# Nanobody mutations against a FlgD/Vpr Ig-like domain-containing protein

The target was a FlgD/Vpr Ig-like domain-containing protein.

Target sequence: MSGRGLRYYLGYPEPNPSRGKVMVEYSVPEDVKVRLGVYDVAGRRVRDLVSGRVKAGIHRLEWDRRDVRGRLLPSGVYFLRLEAGEFRKTRKLLLLGR

Starting nanobody, numbered sequentially along the chain: QVQLVESGGALVQPGGSLRLSCAASGFVNDDYFLRWYRQAPGKEREWVAGMFYEFGTTSYEDSVKGRFTISRDDARNTVYLQMNSLKPEDTAVYYCNVQDRDDYWGQGTQVTVSS

Predicted complex (target, then binder):
């Protein structure tokens, strides 16, 4: 752990369950390449939220519940996965009907 | 290194049952998808069922829902596919697959449903 208390982590998506937009928070203790993706129950990646090098720190973003083509994802179970260097973490997300 | 070995494929009559096994080794954590695929002659390989291992969340292709069930035995590092009410259209080579950063595949096991 760095001397600033920063660490690798992926927060729980909020709200969860969600009827719409989802707030996502993660952190990295160093500049690193990350992939933050949304996966369906069959393991298919339906959206990349972050892909590339990010600076050390806490990162927050809002996901609009849309896939790469801009279509709203249907209700169901999804997985939010962060890959950052050797760190990997997944959170379960439930999208409700709109 | 992840290694997967399927077993349990056999010839069964329509309406019969069969349990496939996928013996898995080389995992360092449980943050992965374990999936069953099948490939019938002349067809593309298709997804049948899956489980996100850490949470135990399972999912099934519509044509097998209610007939197929994934389960696991962590002491033996083995995942099972219980197949009930088998139909001729279930005839295929069944593959165990693990999706981590990469895809890992077993060799396949033949299931034949025929009278």
């Amino acid at each position: 752990m760095s001397g600033r208390g920063l660490r690798y982590y992926l927060g729980y998506p909020e709200p969860n369950p969600s009827r719409g937009k989802v707030m996502v928070e993660y952190s990295v203790p160093e500049d690193v390449k990350v992939r933050l993706g949304v996966y369906d129950v069959a393991g298919r990646r339906v959206r990349d939220l972050v892909s590339g090098r990010v600076k050390a720190g806490i990162h927050r973003l809002e996901w609009d519940r849309r896939d790469v083509r801009g279509r709203l994802l249907p209700s169901g179970v999804y997985f939010l996965r962060l890959e950052a260097g050797e760190f990997r973490k997944t959170r379960k997300l439930l999208l409700l009907g709109r | 290194q992840v290694q997967l070995v399927e077993s349990g494929g056999a010839l069964v009559q329509p309406g019969g049952s069969l349990r496939l096994s996928c013996a898995a080794s080389g995992f360092v954590n449980d943050d992965y998808f374990l999936r069953w695929y099948r490939q019938a002659p002349g067809k593309e390989r298709e997804w049948v069922a899956g489980m996100f291992y850490e949470f135990g969340t399972t999912s099934y292709e519509d044509s097998v829902k209610g007939r197929f069930t994934i389960s696991r035995d962590d002491a033996r590092n083995t995942v099972y596919l219980q197949m009930n009410s088998l139909k001729p259209e279930d005839t295929a080579v069944y593959y165990c697959n693990v999706q981590d950063r990469d895809d890992y595949w077993g060799q396949g096991t033949q299931v034949t449903v025929s009278s």

All structures and binding outcomes here came from prediction, and none was measured.

## F33W and D100E

Given F33W in CDR1 and D100E in CDR3, the binder was predicted to bind the target better. Phe33 had packed on the target's Tyr39, Gly43 and Phe79. The larger Trp33 kept those contacts, reached Arg81 and hydrogen-bonded to the backbone of Val41, which a phenyl ring cannot do. Glu100 preserved the salt bridge from Asp100 to target Arg88, while adding packing on that arginine and a backbone hydrogen bond to Arg81. Either mutation could have contributed, and this design became the parent sequence, the basis for further mutation and comparison.

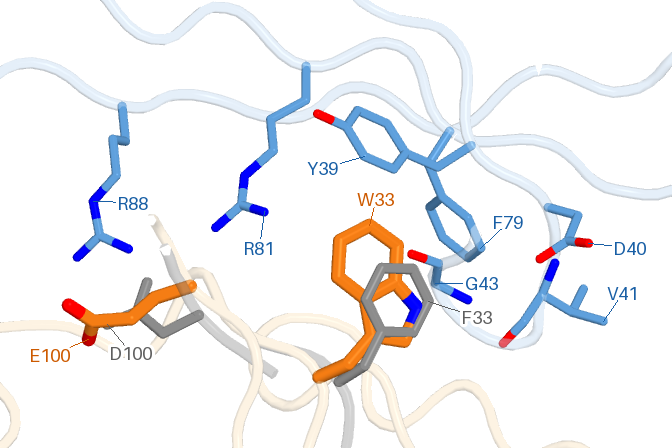
F33W and D100E with target Tyr39, Val41, Gly43, Phe79, Arg81 and Arg88, showing old side chains in gray, new ones in orange and target residues in blue. These views use one predicted model apiece and draw its polar contacts as dashes; a bond that most other predictions lack is treated as absent in the text.

## F52N and T57L

In the F52N and T57L design, modelled recognition of the target was far poorer than in the parent sequence. Both CDR2 residues had rested on target Phe79, and Phe52 also on Thr90. No reliable complex emerged, so the new contacts could not be read. Replacing a ring with a short amide may have uncovered nonpolar surface, but the effect of Leu57 could not be separated. Both mutations were dropped.

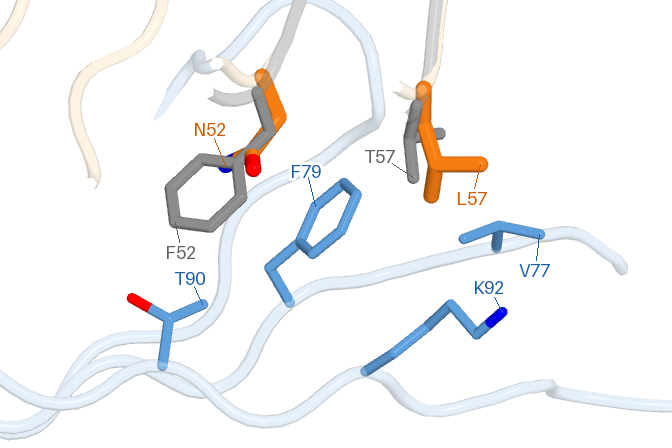
F52N and T57L near target Val77, Phe79, Thr90 and Lys92.

## T57V

The T57V design was computed to bind about as strongly as the parent sequence. Valine has nearly the shape of threonine, with a methyl in place of the hydroxyl, and it packed on target Phe79 just as threonine had. The hydroxyl therefore seemed to contribute little. The parent sequence kept Thr57.

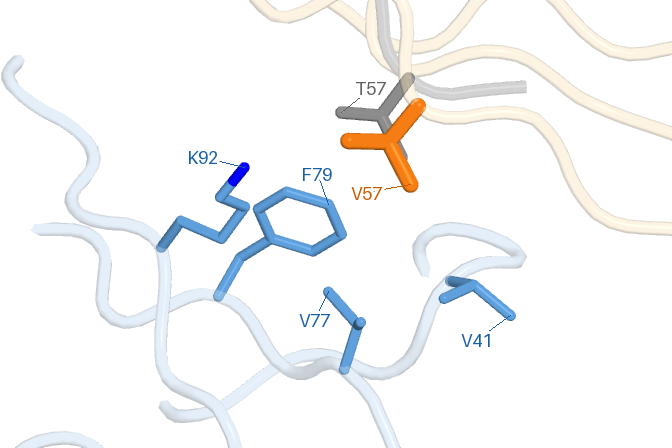
T57V near target Val41, Val77, Phe79 and Lys92.

## E100L

Swapped into the parent sequence, E100L left predicted binding about the same. Leu100 only grazed the target's Arg81, Glu83 and Arg88, giving up the glutamate's salt bridge, packing and backbone hydrogen bond. The salt bridge from binder Glu54 to target Lys89 also disappeared. The contacts did not explain why these losses cost so little. Glu100 stayed.

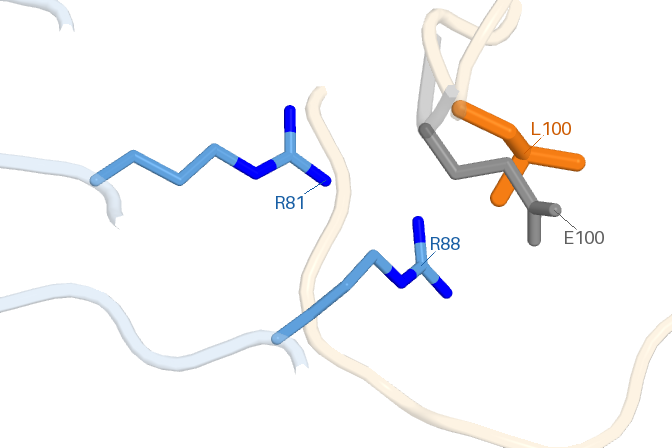
E100L beside target Arg81 and Arg88.

## Y32E and W33I

The model's verdict on Y32E with W33I was severely impaired binding. In CDR1, Tyr32 had only brushed target Arg81, whereas Trp33 had lain across Tyr39, Gly43, Phe79 and Arg81 and bonded to the Val41 backbone. The design could not be placed on the target with confidence. Isoleucine offers neither the breadth nor the hydrogen-bond donor of an indole, making it a plausible cause, although the new charge at position 32 may also have mattered. Neither mutation was kept.

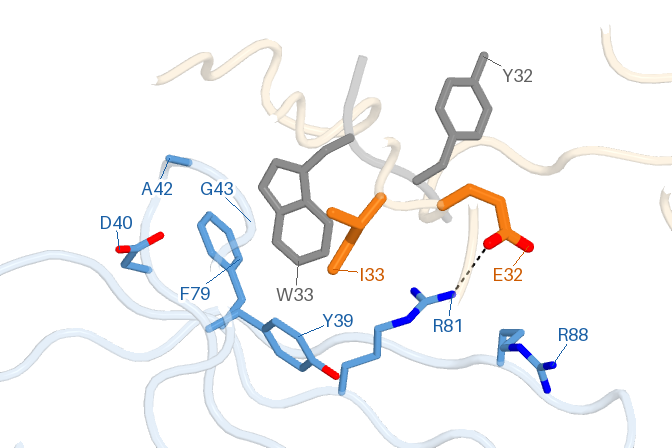
Y32E and W33I near target Tyr39, Gly43, Phe79, Arg81 and Arg88.

## F52Q

With F52Q introduced, predicted affinity held roughly steady. Gln52 still packed on target Phe79, but the contact with Thr90 was lost, as was the salt bridge between binder Glu54 and target Lys89. An aromatic ring was apparently not essential here, perhaps because glutamine's methylenes could cover part of the same surface. The parent sequence retained Phe52.

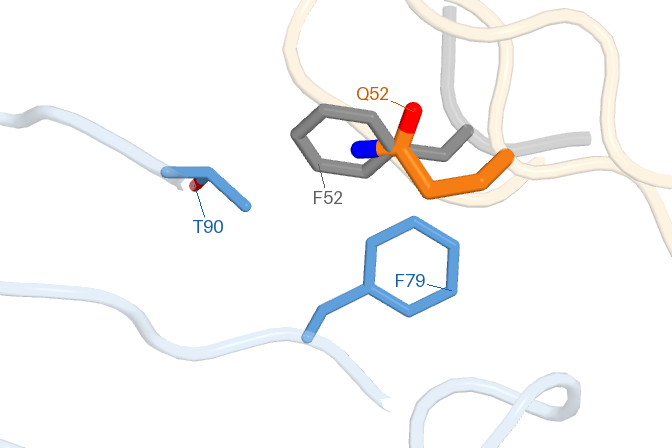
F52Q beside target Phe79 and Thr90.

## D31G and R35Y

Given D31G and R35Y, the binder was expected to bind far worse. Asp31 in CDR1 had tied two target strands to the binder: it formed a salt bridge and a backbone hydrogen bond with Arg81, packed on Arg88, and hydrogen-bonded to Thr90 and the Lys89 backbone. Binder Arg35 had bonded to the backbone of Ala42 in a target loop. No dependable binding arrangement was found. Glycine could replace none of the carboxylate's interactions, and tyrosine may have been unable to mimic the arginine, so either could have been responsible. Both were discarded.

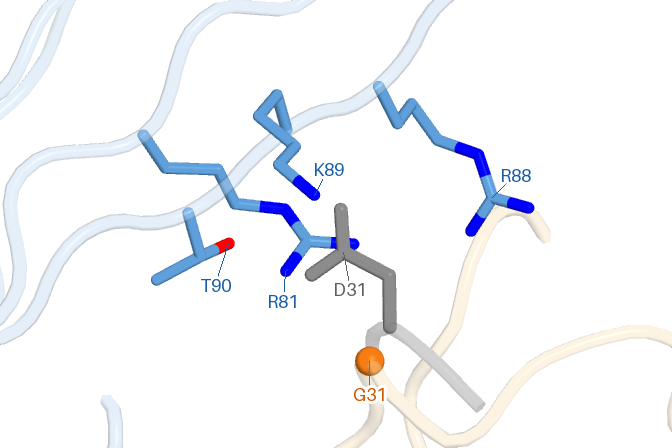
The D31G mutation with target Arg81, Arg88, Lys89 and Thr90.

## Q99L

In the Q99L design, predicted recognition of the target improved over the parent sequence. Gln99 in CDR3 had hydrogen-bonded to the backbone of target Gly43 in the starting design, but in the parent sequence it made only glancing contact with Gly43 and Arg81. Leu99 packed on Gly43. Because glycine leaves its backbone exposed, a nonpolar side chain lying against it was probably more useful than an amide without a firm partner. Q99L was carried forward.

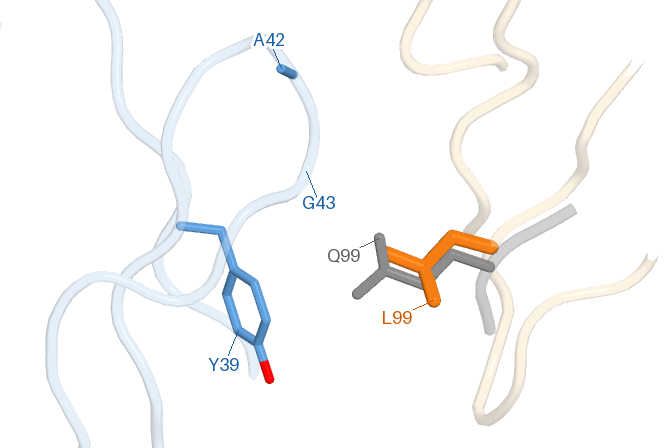
Q99L near target Tyr39, Ala42 and Gly43.

## N29Y, D31R, F52Y and E100G

The design combining N29Y, D31R, F52Y and E100G was computed to bind much less strongly than the parent sequence. The mutations touched all three CDRs. Asn29 had hydrogen-bonded to target Arg88, Asp31 had engaged Arg81 and Thr90, Phe52 had packed on Phe79 and Thr90, and Glu100 had paired with Arg88. The model settled on no trustworthy complex. Removing two acids and adding an arginine opposite such a basic surface likely caused repulsion, though no single mutation could be blamed. None was retained.

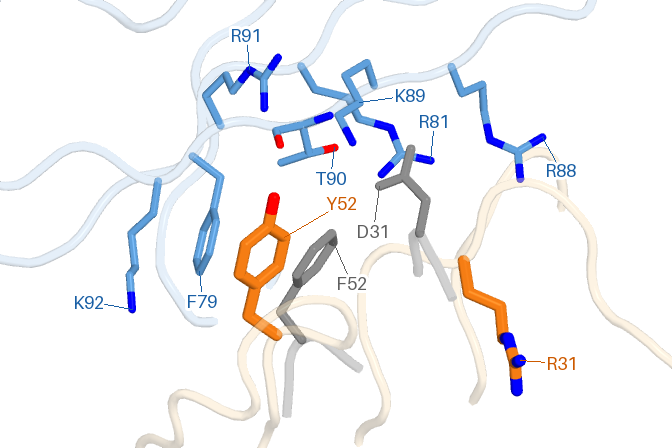
D31R and F52Y, laid onto the earlier design's pose, with target Phe79, Arg81, Arg88, Lys89 and Thr90.

## F52L and R101L

Swapped into the parent sequence, F52L and R101L sharply impaired predicted binding. Phe52 had covered target Phe79 and Thr90. Arg101 in CDR3 had hydrogen-bonded to the backbone of target Gly85, despite lying near the like charge of Arg88. Leucine would remove that repulsion but also the bond, and it would present a different shape at position 52. Without a credible complex, these effects could not be untangled, and the parent sequence stood.

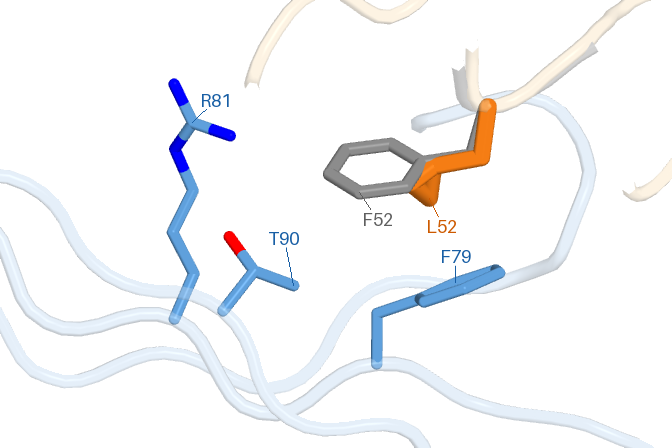
The F52L mutation, laid onto the earlier design's pose, with target Phe79, Arg81 and Thr90.

## F52I

For F52I alone, the model returned greatly impaired binding. The packing of Phe52 on target Phe79 and Thr90 gave way to an uncertain placement of the whole binder. Since polar glutamine had been tolerated in an earlier parent sequence, hydrophobicity alone did not seem to be what this position needed. Isoleucine branches next to the backbone, and may have crowded its neighbors or lacked the reach of phenylalanine and glutamine. Phe52 stayed.

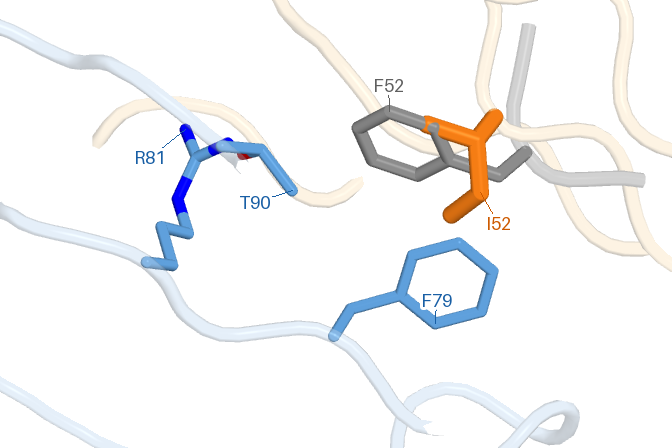
F52I beside target Phe79, Arg81 and Thr90.

## W33F

With W33F introduced, predicted affinity fell steeply. The restored Phe33 still packed on the target's Tyr39, Gly43 and Phe79, but lost the Arg81 contact and the hydrogen bond to the Val41 backbone. This reversal isolated the value of tryptophan, which probably lay in its larger surface and its ring NH. It also suggested that Trp33 had contributed to the gain in the first design. Trp33 was kept.

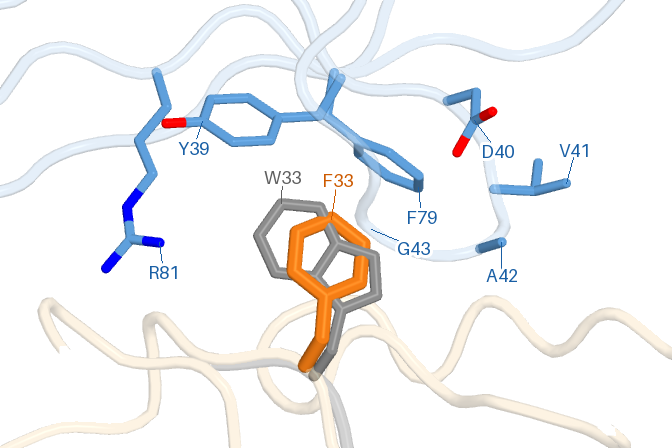
W33F with target Tyr39, Val41, Gly43, Phe79 and Arg81.

## G56N and T57I

Given G56N and T57I in CDR2, the binder was predicted to bind better. Position 56 had no lasting target contact as either glycine or asparagine. Ile57 kept the threonine's packing on target Phe79 and extended it to Lys92, whose long side chain offers nonpolar surface. That contact may have helped, but Asn56 could also have acted through the shape of the loop. Both mutations entered the parent sequence.

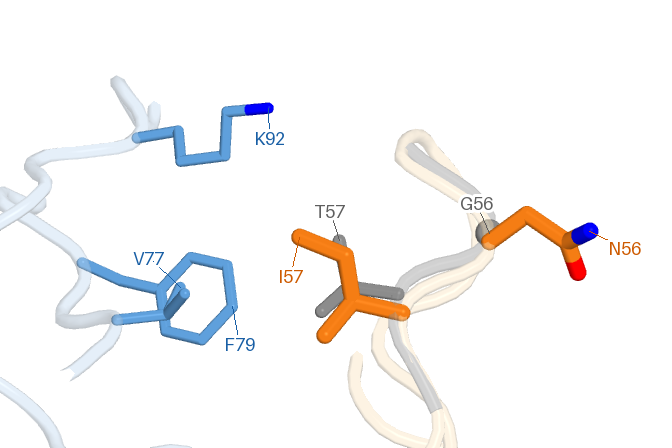
G56N and T57I near target Val77, Phe79 and Lys92.

## F55L

In the F55L design, modelled recognition was poorer than in the parent sequence. Phe55 in CDR2 had spread over the target's Phe79, Thr90, Arg91 and Lys92, while Leu55 only skimmed Lys92. A broad, flat ring seemed necessary to span this stretch of sheet. The mutation was dropped.

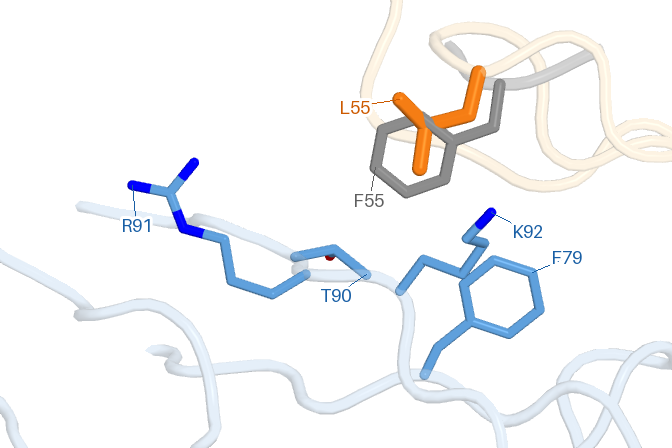
F55L with target Phe79, Thr90, Arg91 and Lys92.

## E100L with Asn56, Ile57 and Leu99 present

Tried in this later background, the E100L design was computed to bind more strongly than the parent sequence. Leu100 again gave up the salt bridge to target Arg88, but now kept the packing on that residue and the backbone hydrogen bond to Arg81. Elsewhere, binder Phe55 lost contact with target Thr90. Both E100L designs suggested that the charge at position 100 was dispensable. The neighboring Leu99 may have helped seat the loop this time, although that was not tested separately. Leu100 was carried forward.

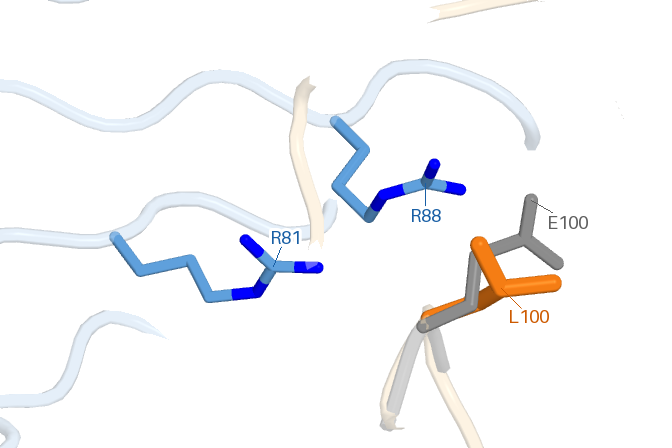
E100L in the later background, beside target Arg81 and Arg88.

## N29D, F55Y, I57V and T58I

Swapped into the parent sequence, N29D, F55Y, I57V and T58I boosted predicted binding. In CDR1, Asp29 turned the asparagine's hydrogen bond with target Arg88 into a salt bridge, restoring an acidic partner for that arginine. In CDR2, Tyr55 kept the packing on Phe79 and Lys92, added Arg91, and hydrogen-bonded to the Thr90 backbone.

The shorter Val57 stayed on target Phe79 but no longer reached Lys92, and position 58 had no stable target contact before or after. Binder Ser59 lost its hydrogen bond to the backbone of target Val41. The new polar contacts plausibly outweighed these losses, but no mutation was isolated. All four were adopted.

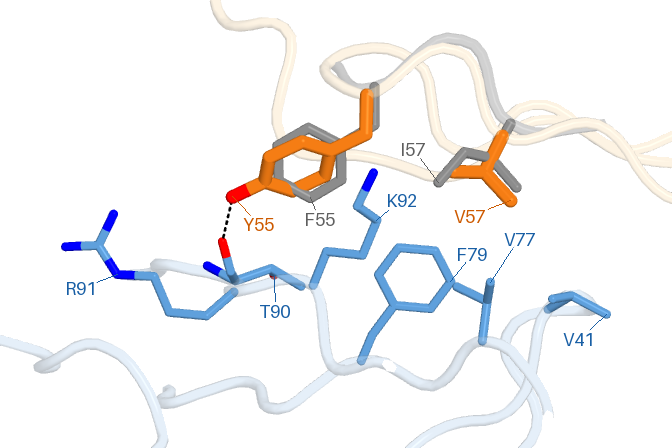
F55Y and I57V with target Val41, Phe79, Thr90, Arg91 and Lys92.

## D31W and F52N

The model indicated heavily impaired binding for D31W with F52N. Asp31 had paired with target Arg81 and made hydrogen bonds and packing along the strand from Arg88 to Thr90, while Phe52 had rested on Phe79 and Thr90. No convincing complex formed. A bulky, neutral indole seemed ill suited to the aspartate's polar site, but Asn52 had also appeared in an earlier design that fared as badly, so the cause remained open. Neither mutation was kept.

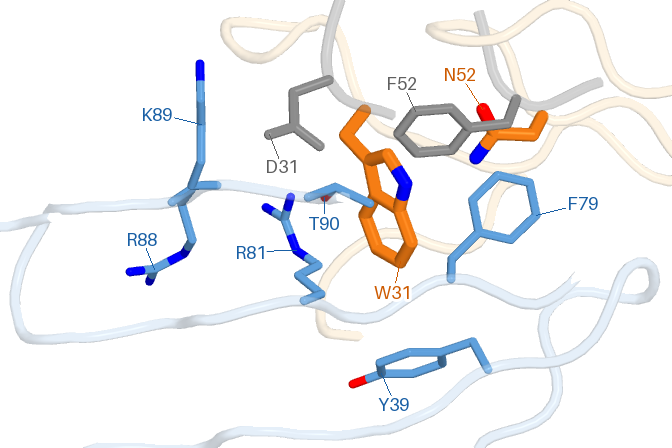
D31W and F52N with target Phe79, Arg81, Arg88, Lys89 and Thr90.

## The final design

The best design was the one that added N29D, F55Y, I57V and T58I. It was predicted to bind far better than the starting nanobody, with a confidently modelled interface. Relative to the start, it carried N29D, F33W, F55Y, G56N, T57V, T58I, Q99L and D100L.

Final sequence: QVQLVESGGALVQPGGSLRLSCAASGFVDDDYWLRWYRQAPGKEREWVAGMFYEYNVISYEDSVKGRFTISRDDARNTVYLQMNSLKPEDTAVYYCNVLLRDDYWGQGTQVTVSS

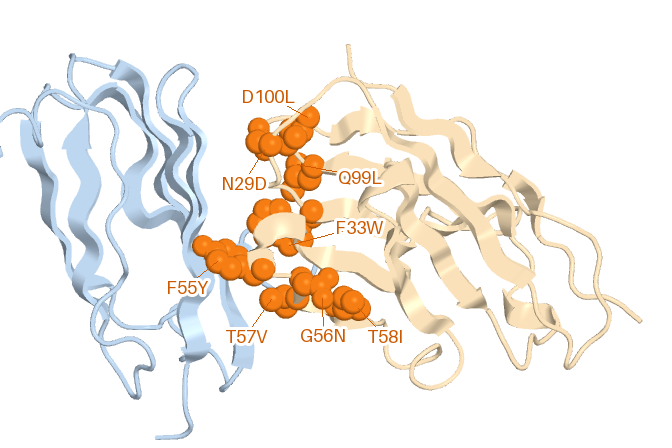
The whole final complex, with the target in pale blue, the binder in pale orange and side chains that differ from the start as orange spheres.

## What the target wanted from a binder

The predictions favored aromatic cover around target Phe79. Binder Trp33 had the clearest support, packing from Tyr39 to Arg81 while bonding to the Val41 backbone. Position 55 suited phenylalanine or tyrosine, and position 52 suited phenylalanine, with glutamine tolerated. Position 57 accepted threonine, valine or isoleucine.

Along the target's basic strands, the favored design placed acids at binder positions 29, 31 and 54, opposite Arg88, Arg81 and Lys89 respectively. In CDR3, leucines at 99 and 100 packed on Gly43 and Arg88, and Arg101 paired with Glu83 and bonded to the backbones of Gly85 and Phe87. Binder Arg35, framework Trp47 and Ser59 held the target loop at Val41 and Ala42.

The predictions argued against shrinking Trp33, or placing isoleucine at 52 or leucine at 55. Every design that replaced Asp31, Arg35 or Arg101 also fared far worse, though always alongside other mutations, so the case for preserving those residues was less direct.